# Designing a minibinder against a putative pre-16S rRNA nuclease

A tryptophan, with its broad indole ring, marks one side of the binding site on this putative pre-16S rRNA nuclease from an unclassified member of the Acidobacteriota. Nearby lie a short strand, loops and helices that mix nonpolar side chains with charged ones, many of them arginines.

The target sequence, which may be one domain of the protein, is: MRWLALDVGSRRVGVAVCDADERVASPLRALDYTGPEGLAGAVAALVRTWEADGIVVGVPVTRSGQGRGERRVAGLVAALRRALAIPIETADESGTTRAAEELLVAAGVPRRRWPDLVDGIAARLILERHLKTRLGSLSQR

The starting binder, a helical protein of 85 residues, is: MDNKEILRIIKDQLQTRGSKFFDGEDEDNKDAEIDLYLFIASLYEYAPEDKKKKYKKYFKEFFKALDEKDYKELKKIAKKIKKLL

All structures and outcomes here are computational predictions, untested by experiment. In each round a script makes one mutation in the incumbent, the best design so far, and the variant is compared with it.

## Round 1: p.Glu45Lys

With p.Glu45Lys, predicted affinity for the target is maintained. Glu45, in the binder's second helix, lies against target Leu103 and forms a salt bridge with Arg124. Lysine still touches Arg124 but pairs with target Glu128, while binder Tyr46 and Lys56 lose hydrogen bonds. With partners of both signs within reach, the position apparently accepts either charge. The incumbent stays.

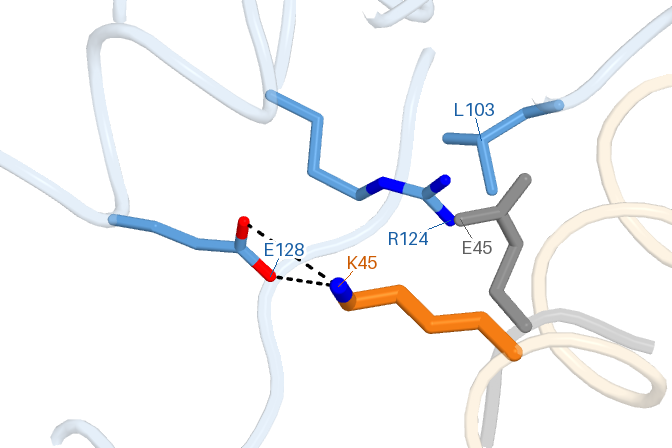
Binder p.Glu45Lys, with the old side chain in gray, the new one in orange, and target Leu103, Arg124 and Glu128 in blue. Each close-up shows one of several predicted models, with close polar atoms joined by dashes; the text counts only contacts that most of the models share.

## Round 2: p.Lys56Arg

On this prediction, p.Lys56Arg would make binding weaker. From the third helix, binder Lys56 donates a hydrogen bond to the backbone of target Ala106 and rests on Ala107. Arginine only grazes Ala106, and binder Leu38 loses contact with target Arg29. The charge is conserved, so the wider guanidinium group may simply fit less well. Lysine is kept.

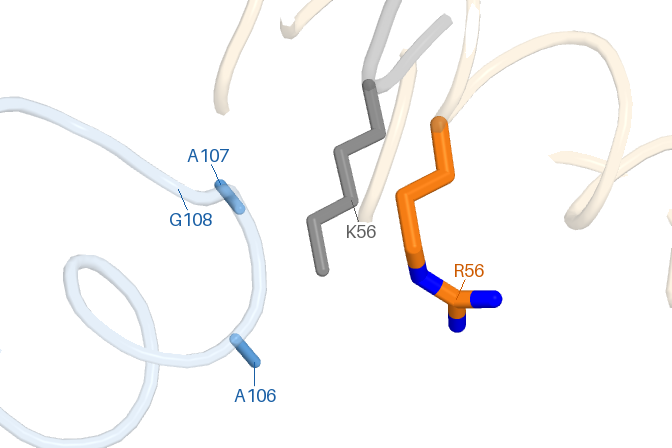
Binder p.Lys56Arg beside target Ala106, Ala107 and Gly108.

## Round 3: p.Tyr46Leu

The p.Tyr46Leu variant is predicted to be an impaired binder. Tyr46, in the second helix, touches target Val24 and hydrogen-bonds to Glu128 and the backbone of Ala25. Leucine, shorter and without a hydroxyl, holds no lasting contact with the target, which probably explains the decline. Tyrosine remains.

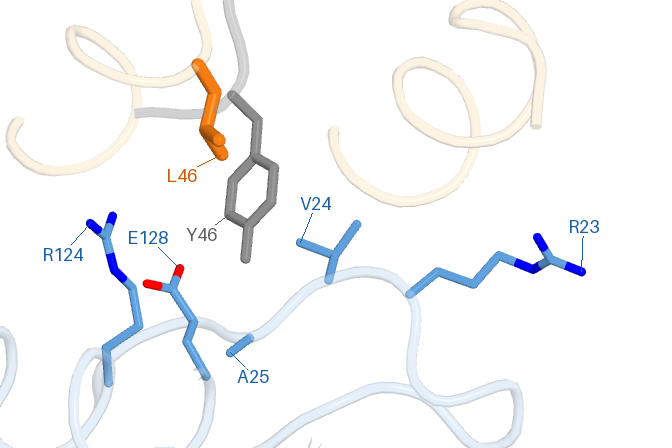
Binder p.Tyr46Leu with target Val24, Ala25, Arg124 and Glu128.

## Round 4: p.Asp35Arg

Relative to the incumbent, p.Asp35Arg seems to strongly disfavor complex formation. Asp35, in the binder's second helix, forms a salt bridge with target Arg29. The variant cannot be placed on the target with confidence, so its contacts are unknown. A likely cause is that a long cation now faces another cation. The mutation is discarded.

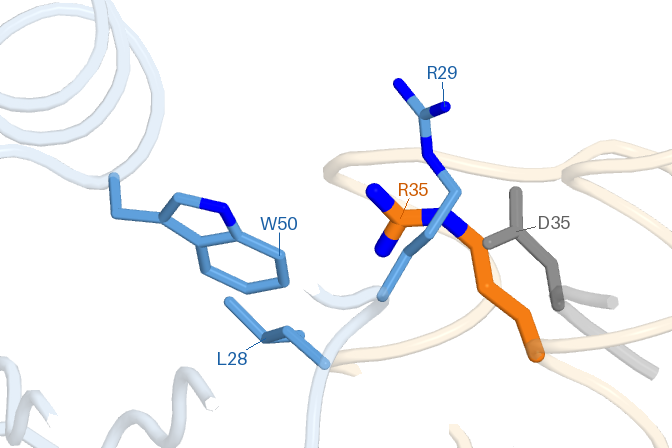
Binder p.Asp35Arg near target Leu28, Arg29 and Trp50.

## Round 5: p.Glu45Leu

When p.Glu45Leu is introduced, predicted binding holds steady. Leucine gives up the salt bridge but still lies against target Leu103 and Arg124, and binder Tyr46 moves its hydrogen bond from target Glu128 to Arg124. Acidic, basic and nonpolar residues perform alike at position 45, suggesting that its charge matters little. The incumbent keeps glutamate.

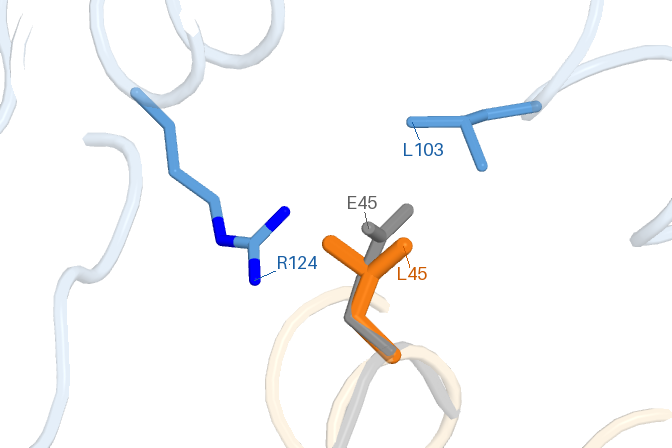
Binder p.Glu45Leu with target Leu103 and Arg124.

## Round 6: p.Phe63Arg

With p.Phe63Arg, predicted affinity worsens. Phe63, in the binder's third helix, covers Val109 and Pro110 in a target loop. Arginine retains Pro110 and hydrogen-bonds to the backbone of Gly108, but lets go of Val109. It also brings positive charge toward target Arg112 and Arg113, which may outweigh the new bond. It is not adopted.

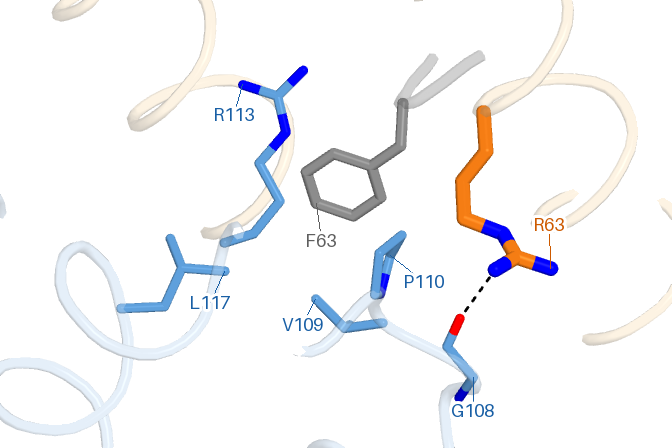
Binder p.Phe63Arg among target Gly108, Val109, Pro110 and Arg113.

## Round 7: p.Ile10Lys

The prediction is that p.Ile10Lys would weaken binding. Ile10, in the binder's first helix, sits against target Val24. Lysine preserves this contact and adds hydrogen bonds to Ser26 and the backbone of Ala25. Elsewhere, however, binder Asp35 and Leu38 disengage from target Arg29, and Tyr46 from Val24. The local gains appear to cost more across the interface than they return, and isoleucine stays.

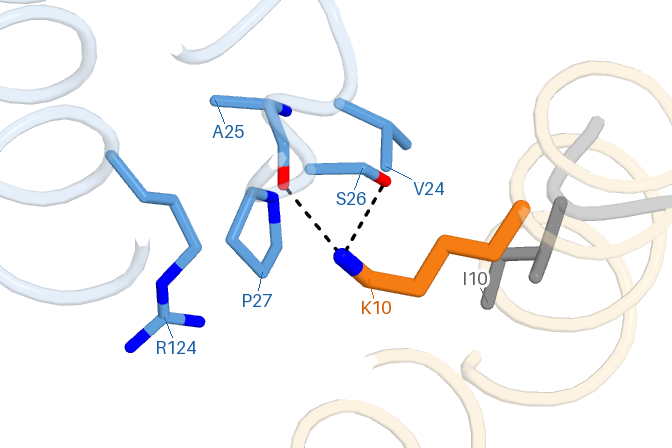
Binder p.Ile10Lys with target Val24, Ala25 and Ser26.

## Round 8: p.Gln13Thr

The p.Gln13Thr variant is predicted to be an equivalent binder. Gln13, in the first helix, hydrogen-bonds to target Ser26 and the Val24 backbone, and touches Trp50. Threonine simply nestles against Ser26 and Trp50. The lost bonds may be worth little overall, since polar groups must shed water to form them. The incumbent is unchanged.

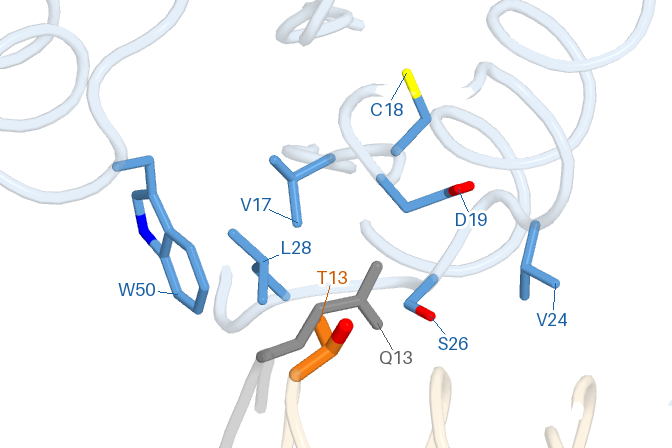
Binder p.Gln13Thr near target Val24, Ser26 and Trp50.

## Round 9: p.Thr16Glu

Compared with the incumbent, p.Thr16Glu seems to disfavor complex formation. Thr16, in the binder's first helix, leans on target Trp50. With glutamate, the model finds no reliable binding arrangement. A longer, charged side chain may be hard to accommodate beside the indole ring, though no contacts are available to confirm this. Threonine is retained.

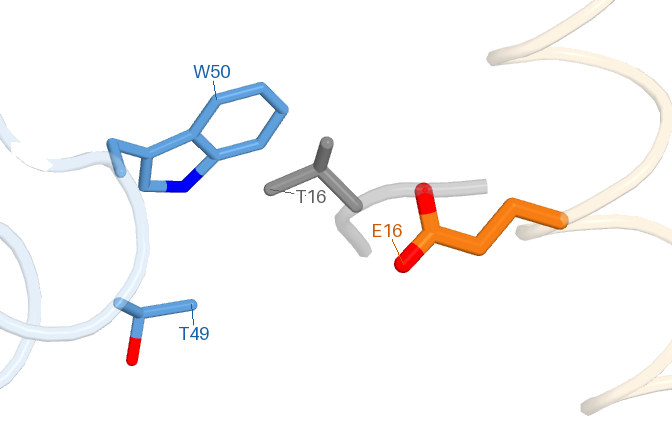
Binder p.Thr16Glu, laid onto the incumbent's pose, beside target Thr49 and Trp50.

## Round 10: p.Arg17Val

When p.Arg17Val enters the incumbent, modelled binding is about the same. Arg17, in the binder's first helix, hydrogen-bonds to the backbone of target Pro27 and lies along Leu28 and Trp50. Valine keeps only the Trp50 contact. The contacts alone do not explain why so much can be given up so cheaply. Arginine stays.

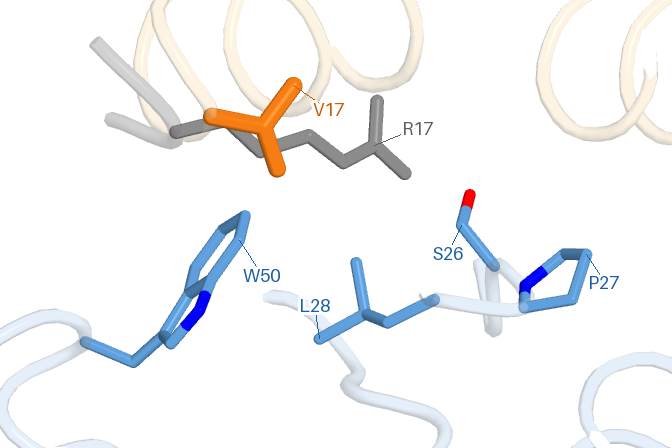
Binder p.Arg17Val with target Pro27, Leu28 and Trp50.

## Round 11: p.Leu38Val

With p.Leu38Val, predicted affinity worsens. Leu38, in the binder's second helix, reaches target Pro27, Leu28, Arg29 and Leu117. Valine is a methylene group shorter and touches only Pro27. In this pose it apparently leaves a largely nonpolar patch underfilled, and the incumbent keeps leucine.

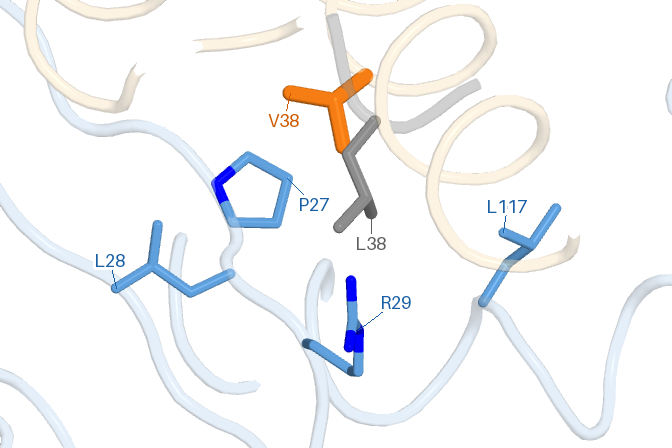
Binder p.Leu38Val among target Pro27, Leu28, Arg29 and Leu117.

## Round 12: p.Asp67Asn

On this prediction, p.Asp67Asn would make binding weaker. Asp67, in the binder's third helix, forms salt bridges with target Arg112 and Arg113. The asparagine variant has no dependable modelled position on the target. Because the amide closely matches the carboxylate in size, the missing negative charge is the likeliest cause. Aspartate remains.

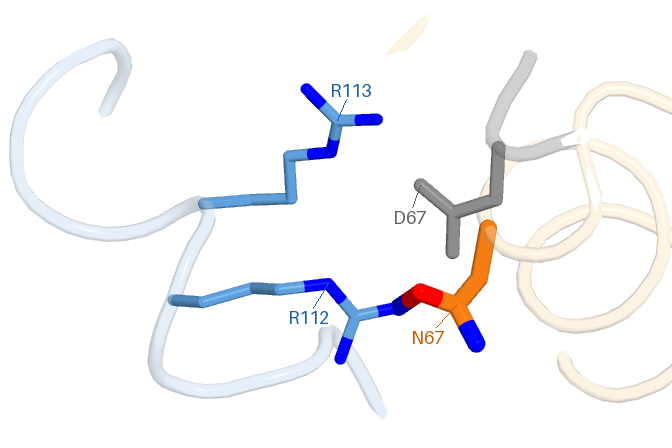
Binder p.Asp67Asn with target Arg112 and Arg113.

## Round 13: p.Tyr44Val

The p.Tyr44Val variant is predicted to be a severely impaired binder. Tyr44, in the second helix, covers target Ala106 and Ala107 and hydrogen-bonds to the Ala106 backbone. With valine, the complex is no longer modelled with confidence. Alanines offer little side chain to meet, so the binder probably has to supply the reach, as tyrosine does. The mutation is dropped.

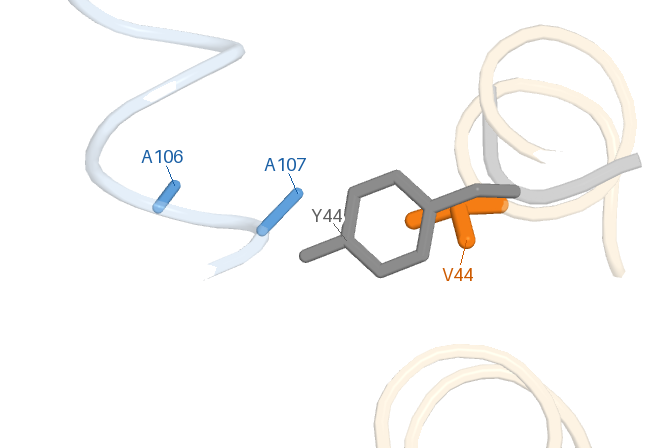
Binder p.Tyr44Val beside target Ala106 and Ala107.

## Round 14: p.Thr16Leu

Relative to the incumbent, p.Thr16Leu seems to disfavor complex formation. Leucine touches target Trp50 as threonine does, but binder Gln13 loses its contact with that ring and Leu38 separates from target Arg29. Since glutamate also fares worse here, the shared problem may be size rather than polarity. The compact threonine stays.

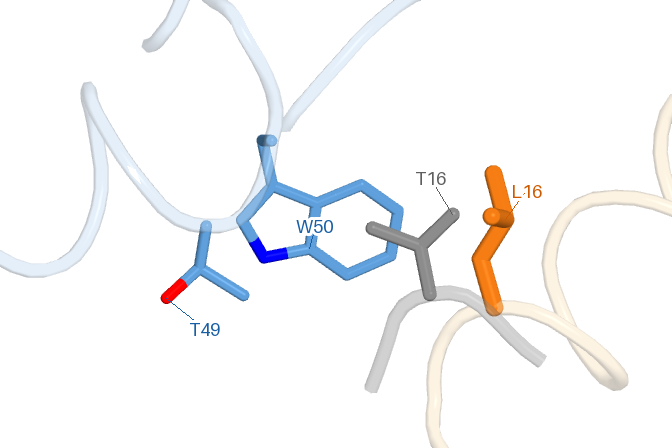
Binder p.Thr16Leu near target Thr49 and Trp50.

## Round 15: p.Ile9Ala

When p.Ile9Ala is introduced, predicted binding declines sharply. Ile9, in the binder's first helix, fits against Asp19, Arg23 and Val24 of a target loop. The alanine variant yields no trustworthy placement. A methyl group presumably cannot fill the space, which suggests that isoleucine anchors this end of the interface. It is retained.

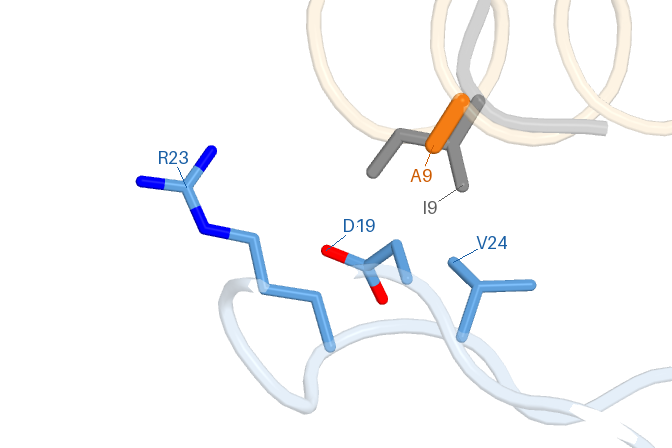
Binder p.Ile9Ala with target Asp19, Arg23 and Val24.

## Round 16: p.Phe63Asp

With p.Phe63Asp, predicted affinity improves. Aspartate gives up phenylalanine's contact with target Val109, keeps Pro110, and forms salt bridges with Arg112 and Arg113. Its backbone also hydrogen-bonds to Arg113. Taken with the decline for arginine in round 6, this suggests that position 63 responds to the target's positive charge.

The rest of the interface adjusts. Binder Arg17 gains a hydrogen bond to target Ser26, and Leu38 leaves Arg29 and meets Ile121. Binder Gln13 loses Trp50, Asp35 loses its salt bridge with Arg29, and Glu5 comes near the like-charged target Asp21. Even with these costs, the variant becomes the incumbent.

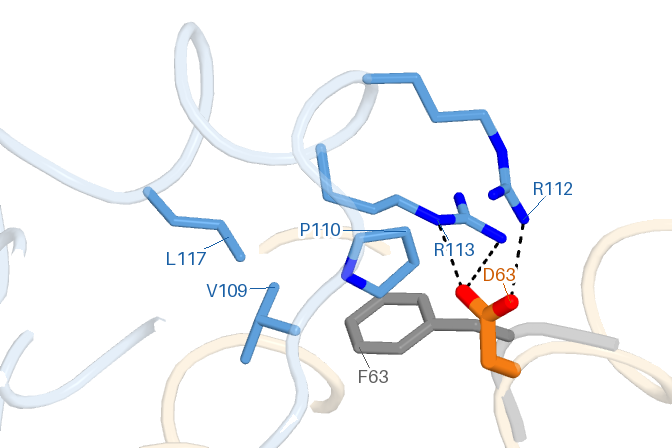
Binder p.Phe63Asp among target Val109, Pro110, Arg112 and Arg113.

## Round 17: p.Arg8Lys

On this prediction, p.Arg8Lys would make binding no different. Neither residue at this position in the binder's first helix holds a persistent contact with the target, and the charge is preserved. Binder Glu45 loses its contact with target Leu103, at no evident cost. The incumbent still carries p.Phe63Asp alone.

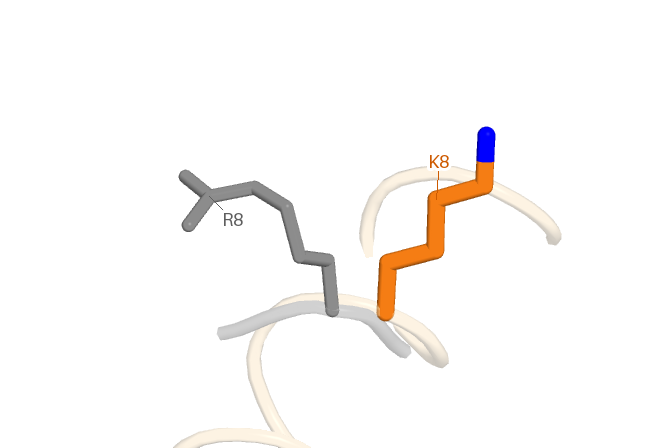
Binder p.Arg8Lys, with no target residue close enough to be drawn.

## Round 18: p.Leu38Val

The p.Leu38Val variant, now made alongside Asp63, is predicted to be an improved binder. Valine reaches the same target residues as the incumbent's leucine: Pro27, Leu28, Leu117 and Ile121. Hydrogen bonds from binder Gln13 to target Ser26 and from the backbone of binder Ser42 to target Arg124 are lost, so the contacts do not themselves explain the gain.

In round 11, the same valine reaches only Pro27. The adjustment that accompanies Asp63 may seat the second helix where a shorter side chain fits better, a reminder that a mutation's effect depends on its background. This variant becomes the incumbent.

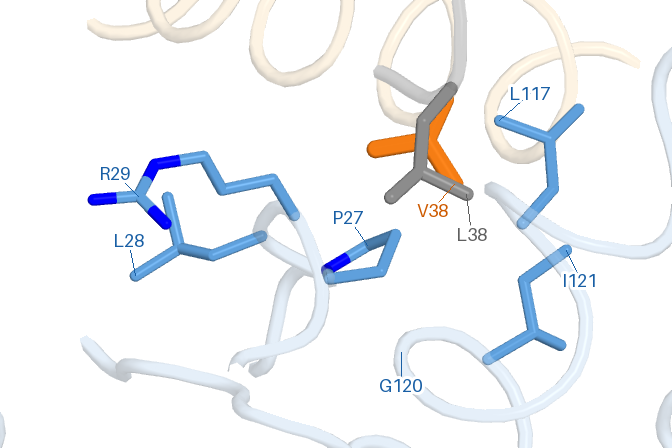
Binder p.Leu38Val with target Pro27, Leu28, Leu117 and Ile121.

## Round 19: p.Ser42Asn

Against the incumbent, p.Ser42Asn seems to disfavor complex formation. Ser42, in the binder's second helix, rests on target Pro27. Asparagine keeps that contact and also touches and hydrogen-bonds to Arg124. These additions do not account for a decline, although the larger amide may be crowded or costly to bury. Serine is kept.

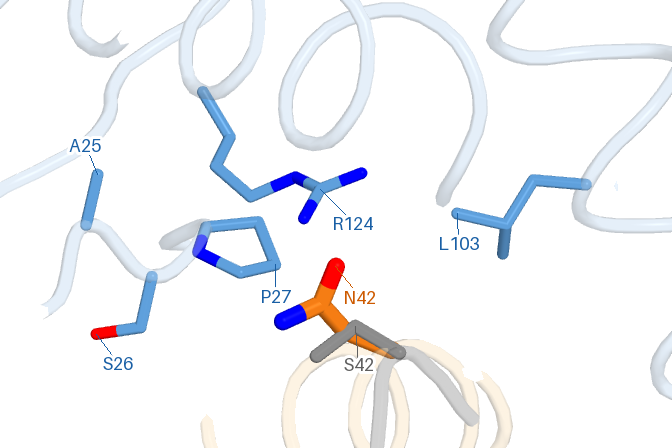
Binder p.Ser42Asn near target Pro27 and Arg124.

## The design carrying p.Leu38Val and p.Phe63Asp

The best design overall is the round 18 variant. Its interface is modelled with confidence, and it is predicted to bind far better than the starting design.

Its sequence is: MDNKEILRIIKDQLQTRGSKFFDGEDEDNKDAEIDLYVFIASLYEYAPEDKKKKYKKYFKEFDKALDEKDYKELKKIAKKIKKLL

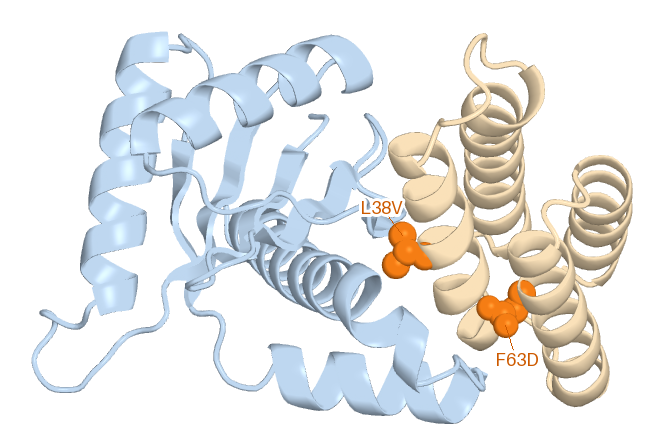
The whole final complex, with the target in pale blue, the binder in pale orange, and the changed side chains, Val38 and Asp63, as orange spheres.

## What this target asks of a binder

The predictions favor negative charge opposite the target's arginine-bearing patches. Binder Asp63 and Asp67 both pair with target Arg112 and Arg113, while Asp31 pairs with Arg29 and Asp35 lies against it. Arginine at binder position 35 or 63, or neutral asparagine at 67, is best avoided.

They also favor side chains sized to the surface they meet. Binder Ile9 supplies bulk against the target loop around Val24, supported by Ile10, and Tyr44 spans target Ala106 and Ala107. Shrinking Ile9 or Tyr44 brings large predicted losses. Position 38 suits an aliphatic residue against target Pro27, Leu28, Leu117 and Ile121, with valine preferred once Asp63 is present. Binder Thr16 and Ser42 do better than the larger residues tried. Lys56 is preferred to arginine and Tyr46 to leucine, although Thr16 and Tyr46 are not among the final design's steady contacts.

Binder positions 8, 13, 17 and 45 tolerate the substitutions tried. Extra hydrogen bonds at 10 and 42 come with weaker predicted binding, so the predictions favor matched charge and a good overall fit over adding polar contacts for their own sake.